# Charge and shape at a nanobody interface with a DUF7684 protein

A surface that sets carboxylates beside hydrophobic side chains poses a chemical problem: a binder must displace water from both without leaving buried polar groups unpartnered. The target here, a DUF7684 family protein from Brevundimonas, offered such a site to a nanobody. All structures and binding effects were computed, and none was measured.

Target sequence: MKVSYLHLPAGGEVPAVGPNEPFKAIVVAEQAVDQDWRAAVSRWLVSTGCLYMMAWGVECASWDDSVDWACLHARDFADLADYENLVMTTWHEQEALAEAFWFAGHCAHHPAVALNTTLIVHISSDERREELLRLYDEAQRD

Starting nanobody: QVQLVESGGGLVQAEGSLRLSCLVSGDTSGYQALGWYRQAPGKQREFVARITNGGKITYADSVRGRFTISKDNSKKTLYLQMGSLQPEDTAVYYCRLKFSIAYWGQGTQVTVSS

This is the structural model for those sequences.
């Protein structure tokens, strides 16, 4: 199981490339963002192979909606019977980040694809790579 | 297998009211939320209202105060009471049941004339 971290300040440049394999994403949102920018990040996640997105933090249900919409838009013009490309999403409100991290490691299974890579997408003004990676690792031991 | 069927749409004059229904069938154990979304011609589908399994209700700003979401567990039905309707509310309205994946209904057309 591989875990990586992406710092993405609100309104920042959306990456061109992602992991080179199907992946889980944990959106750790510490800033409110513009709806169109959230949609752009969501389309990036879906187009680069995200098959399970978990949102925690500021407006986390809106992140869930945005990724679901990006998935539907990509699929509504194609056959919906393809479970291997179904993007799963959850949002995690009124719980600690460690609980969402635990969920990502123990519960976030895709019915058709083994997901061995996890990307933490940190929506924040300040980069906290080592802190979040440590918190993720610690959450798995509970 | 989960199935959602919307009904109650129609043509209504501005300032009028409609009540949408969504009948939910199948195994719903473990769902996170039920909700309403809408899509106007040429626009992206947008969130309208949601009620979580725990009962938390959220509305889009554009409908807060005018629309009311509710559910009746005994009838397995989700409702959207829409009041003070405006032409901008014209859309196909979709019911959504959310687990880690989303199940959608076929939609029901709401048309608000001026």
């Amino acid at each position: 199981m591989k875990v990586s971290y992406l710092h993405l300040p609100a309104g920042g440049e959306v990456p061109a490339v992602g992991p080179n394999e199907p992946f889980k994403a944990i959106v750790v949102a510490e800033q409110a963002v513009d709806q169109d920018w959230r949609a752009a990040v969501s389309r990036w996640l879906v187009s680069t192979g995200c098959l399970y997105m978990m949102a925690w933090g500021v407006e986390c249900a809106s992140w869930d909606d945005s990724v679901d919409w990006a998935c539907l838009h990509a699929r509504d013009f194609a056959d919906l019977a393809d479970y291997e490309n179904l993007v799963m999403t959850t949002w995690h409100e009124q719980e600690a980040l460690a609980e969402a991290f635990w969920f990502a490691g123990h519960c976030a299974h895709h019915p058709a694809v083994a997901l061995n890579t996890t990307l933490i997408v940190h929506i924040s003004s300040d980069e906290r790579r080592e802190e979040l990676l440590r918190l993720y690792d610690e959450a798995q031991r509970d | 297998q989960v199935q959602l069927v919307e009904s109650g749409g129609g043509l209504v004059q501005a300032e009028g009211s409609l009540r949408l229904s969504c009948l939910v069938s199948g195994d719903t154990s473990g769902y996170q939320a039920l909700g309403w979304y809408r899509q106007a011609p040429g626009k992206q589908r947008e969130f309208v209202a949601r009620i979580t399994n725990g009962g938390k209700i959220t509305y889009a700003d554009s409908v807060r105060g005018r629309f009311t979401i509710s559910k009746d567990n005994s009838k397995k039905t989700l409702y959207l009471q829409m009041g003070s309707l405006q032409p901008e509310d014209t859309a196909v309205y979709y019911c959504r049941l959310k687990f880690s994946i989303a199940y959608w209904g076929q939609g029901t057309q709401v048309t608000v004339s001026s």

Residues are numbered sequentially along each chain, without an antibody numbering scheme. On the target, a helix carried D64, D65 and D68, a strand ran from M88 to W91, and a nearby loop held L80 and L86. Each step modified the parent sequence, meaning the best design up to that point.

## The acidic helix and the neighbouring strand

Step 1 tried R50→I/K56→T/R96→L, which made the nanobody stick less tightly in the prediction. In the parent, R50 and K56 of CDR2 formed salt bridges with target D65 and E93 respectively, and R96 of CDR3 paired with D64, D65 and D68. The variant had no reliable pose. Losing these charge pairs probably hurt, although no single substitution could be blamed.

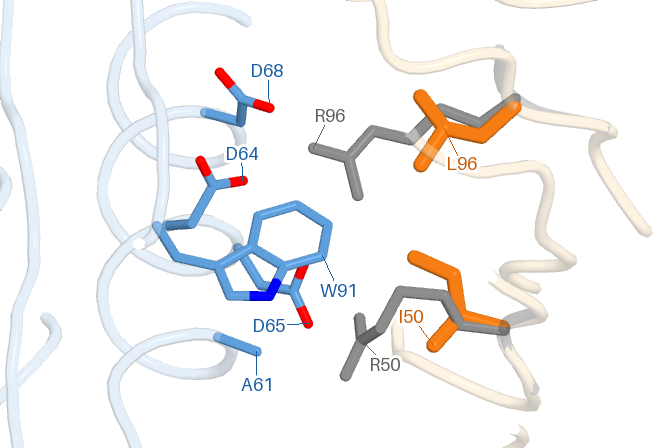
R50→I and R96→L overlaid on the parent's pose near target D64, D65 and D68, with old side chains gray, new ones orange and target residues blue. Dashes in these pictures mark polar contacts in a single prediction; the text follows the consensus of the predictions, so the two can differ.

In step 2, the T52→A/S100→W/I101→R variant's predicted affinity fell. Binder T52 had only grazed target W91 and E93. In CDR3, S100 had rested on M88 and hydrogen-bonded to T89 backbone to backbone, while I101 lay against L86 and M88. The variant could not be placed with confidence, so the cause remained unresolved.

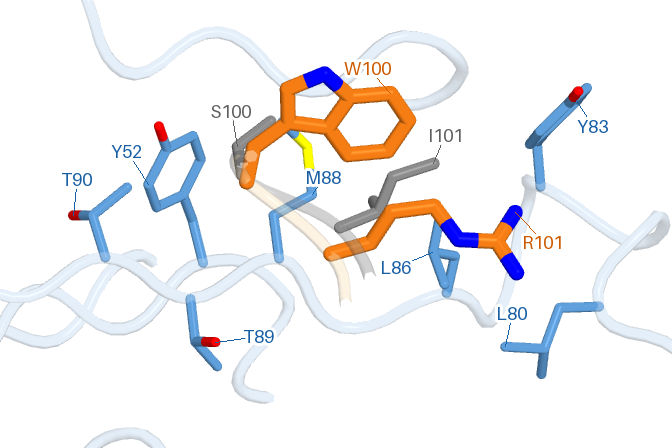
S100→W and I101→R near target L86, M88 and T89.

Step 3 introduced K98→E, which weakened modelled binding. This CDR3 lysine had linked helix and strand, forming a salt bridge with target D64 and hydrogen bonds with T89. No dependable pose emerged, but a glutamate would be expected to repel the nearby aspartates.

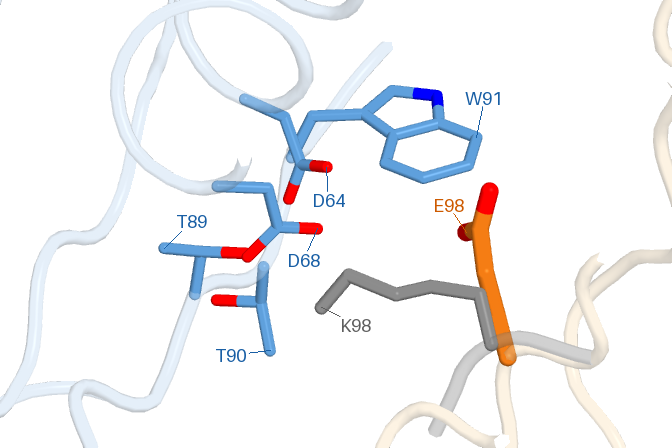
K98→E overlaid on the parent's pose near target D64, D68 and T89.

With R50→K in step 4, computed affinity declined. The arginine had both paired with target D65 and packed against W91, and the variant's placement was uncertain. Since the charge was conserved, arginine's longer reach or flat guanidinium group may have mattered.

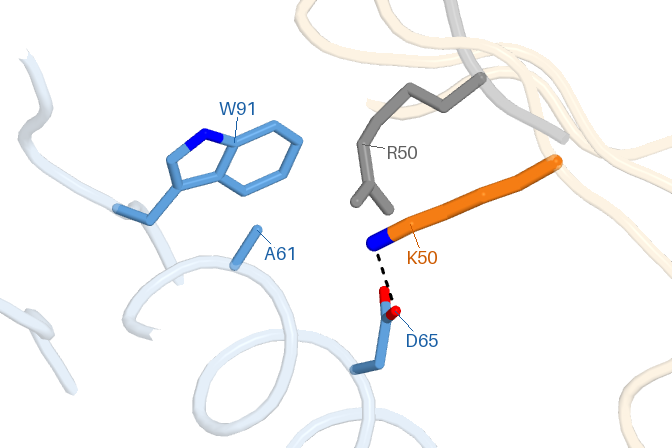
R50→K near target A61, D65 and W91.

Step 5 tried S100→N, and the nanobody was predicted to hold on much more tightly. Asparagine kept serine's contacts with target M88 and T89 and added a hydrogen bond to Y52. Its longer side chain apparently reached a partner that serine could not. This variant became the parent sequence.

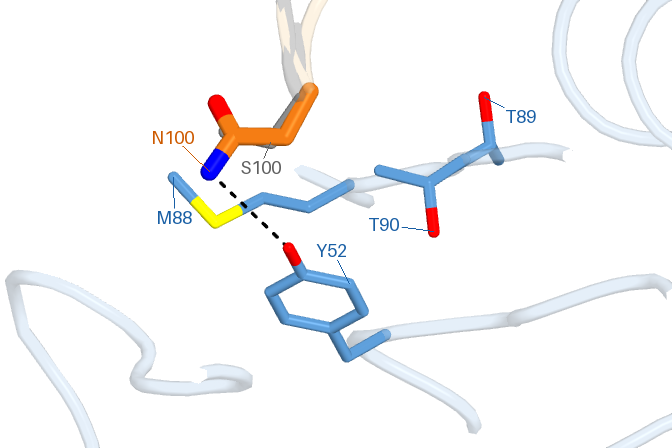
S100→N beside target Y52, M88 and T89.

For N100→D in step 6, predicted affinity dropped. Aspartate made the same contacts with target Y52, M88 and T89, so these did not explain the loss. A negative charge may have been costly to desolvate, or unwelcome near an acidic surface.

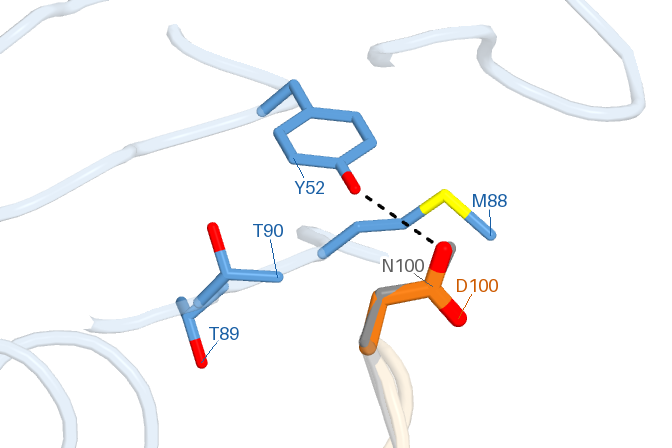
N100→D beside target Y52, M88 and T89.

In step 7, K98→Q greatly weakened predicted binding. The parent's lysine paired with target D64, hydrogen-bonded to T89 and lay against W91, whereas the variant had no trustworthy pose. Glutamine can donate hydrogen bonds but cannot form a salt bridge. Together with step 3, this suggested that position 98 needed a positive charge.

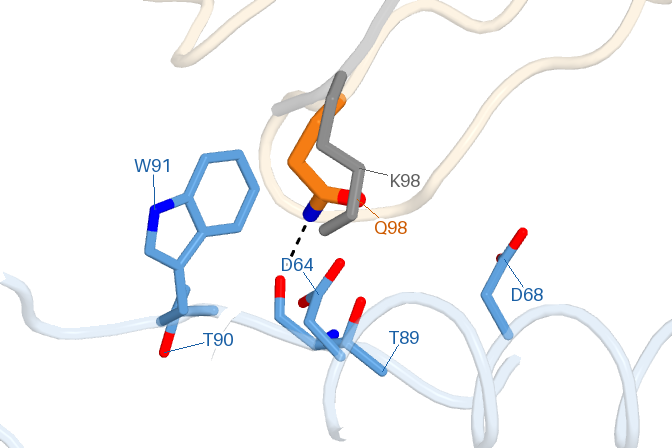
K98→Q near target D64, D68, T89 and W91.

With R96→K in step 8, computed affinity improved. Lysine gave up arginine's salt bridge to target D64, kept those to D65 and D68, and packed against D68. Binder K98 gained a salt bridge to D68, while N100 lost its hydrogen bond to Y52. The smaller cationic group perhaps let positions 96 and 98 share the aspartates more comfortably. K96 was carried forward.

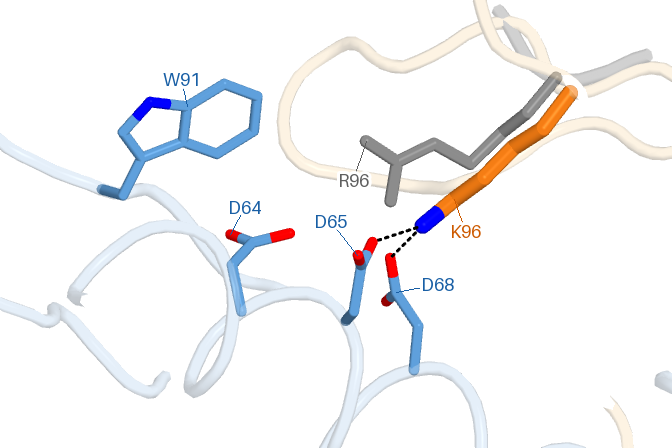
R96→K among target D64, D65 and D68.

## CDR1 and CDR3 along the strand

Step 9 tried Q32→R in CDR1, which tightened binding in the model. Glutamine had packed on target W91 and hydrogen-bonded to its backbone, whereas arginine merely brushed T90. Elsewhere, binder A102 settled against D68. These contacts hardly accounted for the gain, though long-range attraction to the acidic target may have contributed. R32 joined the parent sequence.

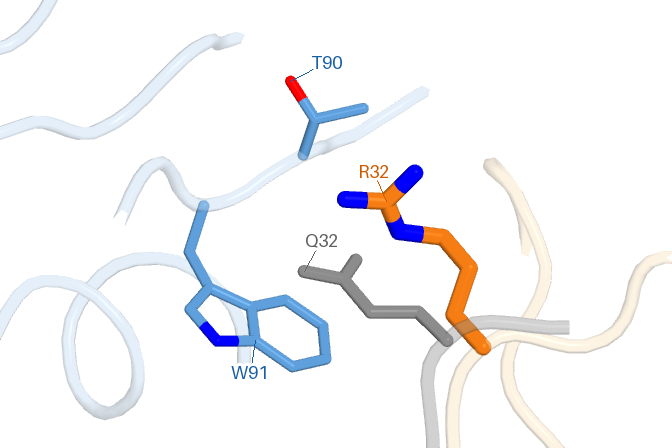
Q32→R near target T90 and W91.

For T28→I/K96→R/N100→R in step 10, predicted affinity fell sharply. Position 28 in CDR1 made no lasting contact in either form. R96 regained target D64 but stopped packing on D68, and binder R32 picked up a hydrogen bond to W91's backbone. R100 kept asparagine's contacts, including the Y52 hydrogen bond, which had reappeared in the parent. It also packed on Y52, T90 and F103 and hydrogen-bonded to C107's backbone. A richer set of contacts thus did not guarantee a better design, and the reversal of step 8 was one suspect.

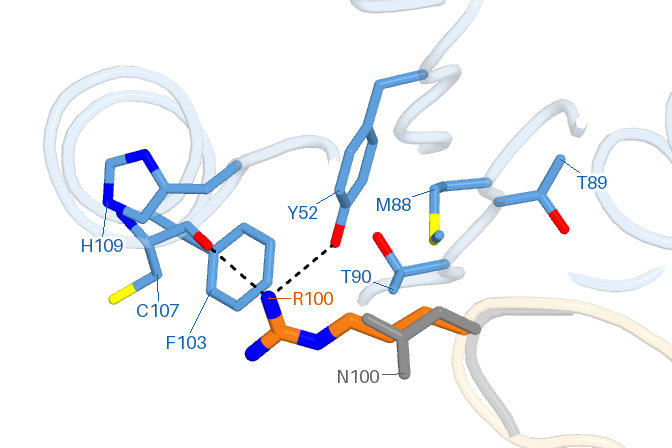
N100→R among target Y52, M88, T90, F103 and C107.

Step 11 introduced I101→K, which weakened modelled binding. Isoleucine had rested on target M88. Lysine lay against L86 instead, and binder Y103 lost its contact with L80. A charged side chain probably suited this hydrophobic patch poorly.

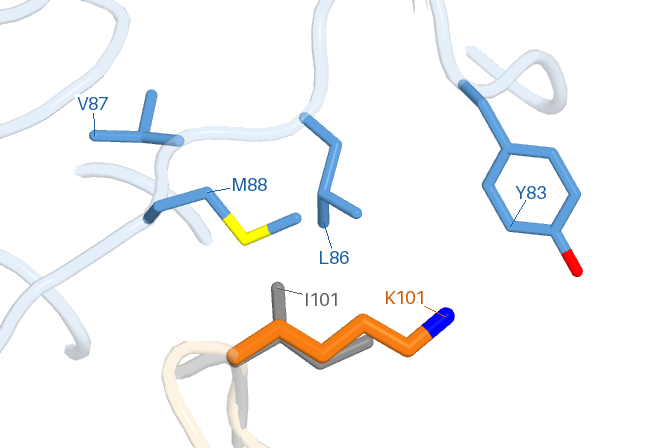
I101→K near target L86 and M88.

With R32→Y/K96→S/N100→L in step 12, computed affinity declined steeply. Neither Y32 nor S96 held a stable contact, so the salt bridges from position 96 to target D65 and D68 vanished. L100 preserved the M88 and T89 contacts but could not hydrogen-bond to Y52. Any of these losses could have contributed.

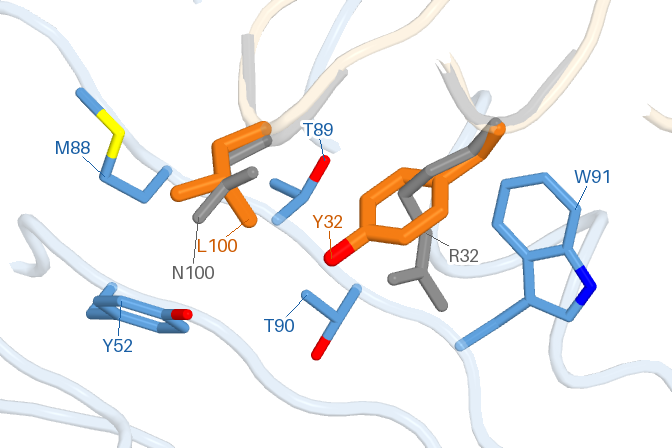
N100→L and R32→Y near target Y52, M88, T89 and W91.

Step 13 tried R32→Y alone, and the nanobody was predicted to stick less tightly. Arginine's light touch on target T90 disappeared, and tyrosine found no steady partner. So small a change in contact was consistent with R32 acting through its charge. The loss was milder than in step 12, implicating the other substitutions there too.

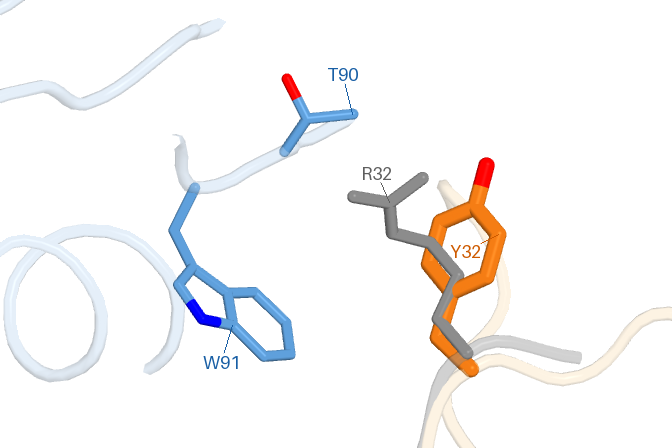
R32→Y near target T90 and W91.

## From the aspartates to the hydrophobic patch

For R50→Y in step 14, predicted affinity dropped sharply. The salt bridge with target D65 gave way to a glancing contact with A61. Binder R32 gained packing and a backbone hydrogen bond at W91, while framework Q39 lost touch with W69. As with lysine, the replacement apparently could not reproduce arginine's combination of charge and reach.

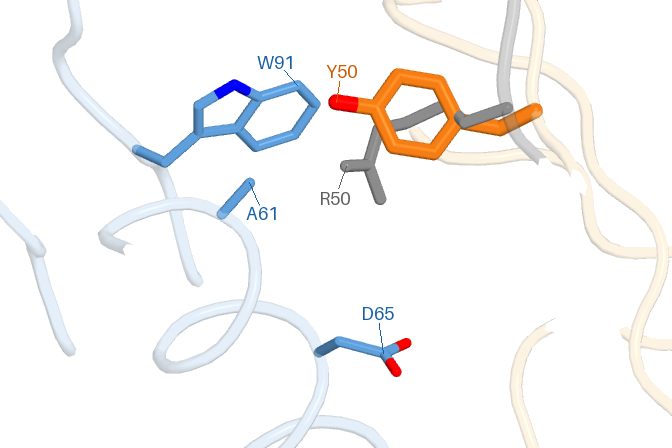
R50→Y near target A61, D65 and W91.

Step 15 combined L34→M/N100→R/I101→F, which strengthened modelled binding. Position 34 in CDR1 had no stable target contact before or after. R100 retained asparagine's interactions, added packing on target Y52 and T90, and hydrogen-bonded to C107's backbone. F101 extended isoleucine's contact with M88 to L80 and L86, plausibly covering the hydrophobic patch better. The substitutions were carried forward together, and their individual contributions remained unknown.

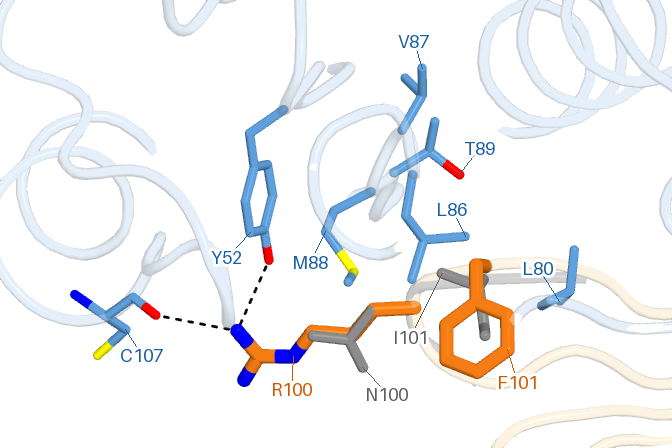
N100→R and I101→F among target Y52, L80, L86, M88 and C107.

With K96→R in step 16, computed affinity declined greatly. Arginine again added a salt bridge to target D64, and its packing shifted from D68 to D65. Framework R45 and Y94 gained contacts with D65 and W69, respectively. The added contacts did not explain the loss, but the result agreed with step 8 and supported the suspicion that R96 had hurt in step 10.

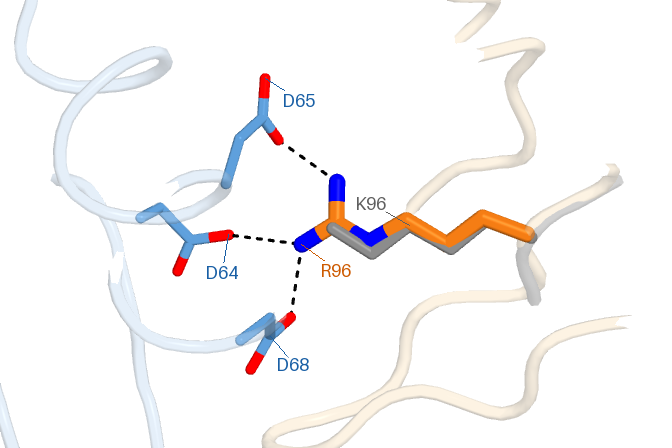
K96→R among target D64, D65 and D68.

## The whole interface

The best design came from step 15 and differed from the start by Q32→R/L34→M/R96→K/S100→R/I101→F. It was predicted to bind far better than the starting nanobody, with a confidently modelled interface.

Final nanobody: QVQLVESGGGLVQAEGSLRLSCLVSGDTSGYRAMGWYRQAPGKQREFVARITNGGKITYADSVRGRFTISKDNSKKTLYLQMGSLQPEDTAVYYCKLKFRFAYWGQGTQVTVSS

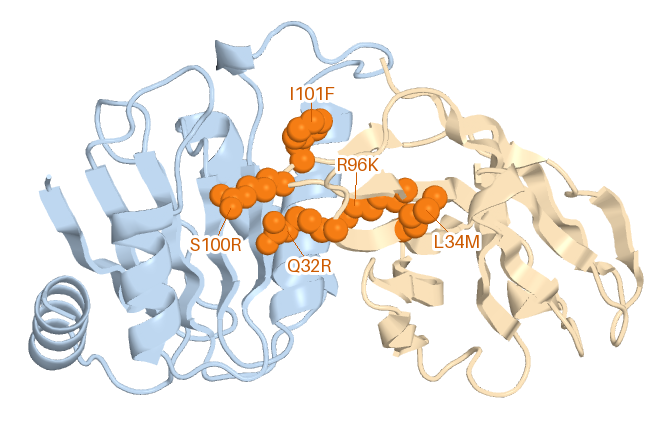
The final complex, with the target pale blue, the binder pale orange and side chains that differ from the start shown as orange spheres.

The predictions favored specific cations facing the target's acidic helix: arginine at binder position 50 and lysines at 96 and 98. Arginine was also preferred at 32, despite little direct contact. At 100, they favored a side chain able to donate hydrogen bonds and reach target Y52 while the backbone paired with T89. Asparagine helped on its own, and arginine was part of the best combination. At 101, they favored a hydrophobic residue, with phenylalanine covering L80, L86 and M88 in the final design. Binder Y37, R45, K56 and W104 kept their contacts with target D65, W69, E93 and L72, respectively, though none was varied alone.

The predictions disfavored removing positive charge near the aspartates, placing an acid at 98 or 100, and putting lysine on the hydrophobic patch. They also argued against treating arginine and lysine as interchangeable, since position 50 preferred one and position 96 the other.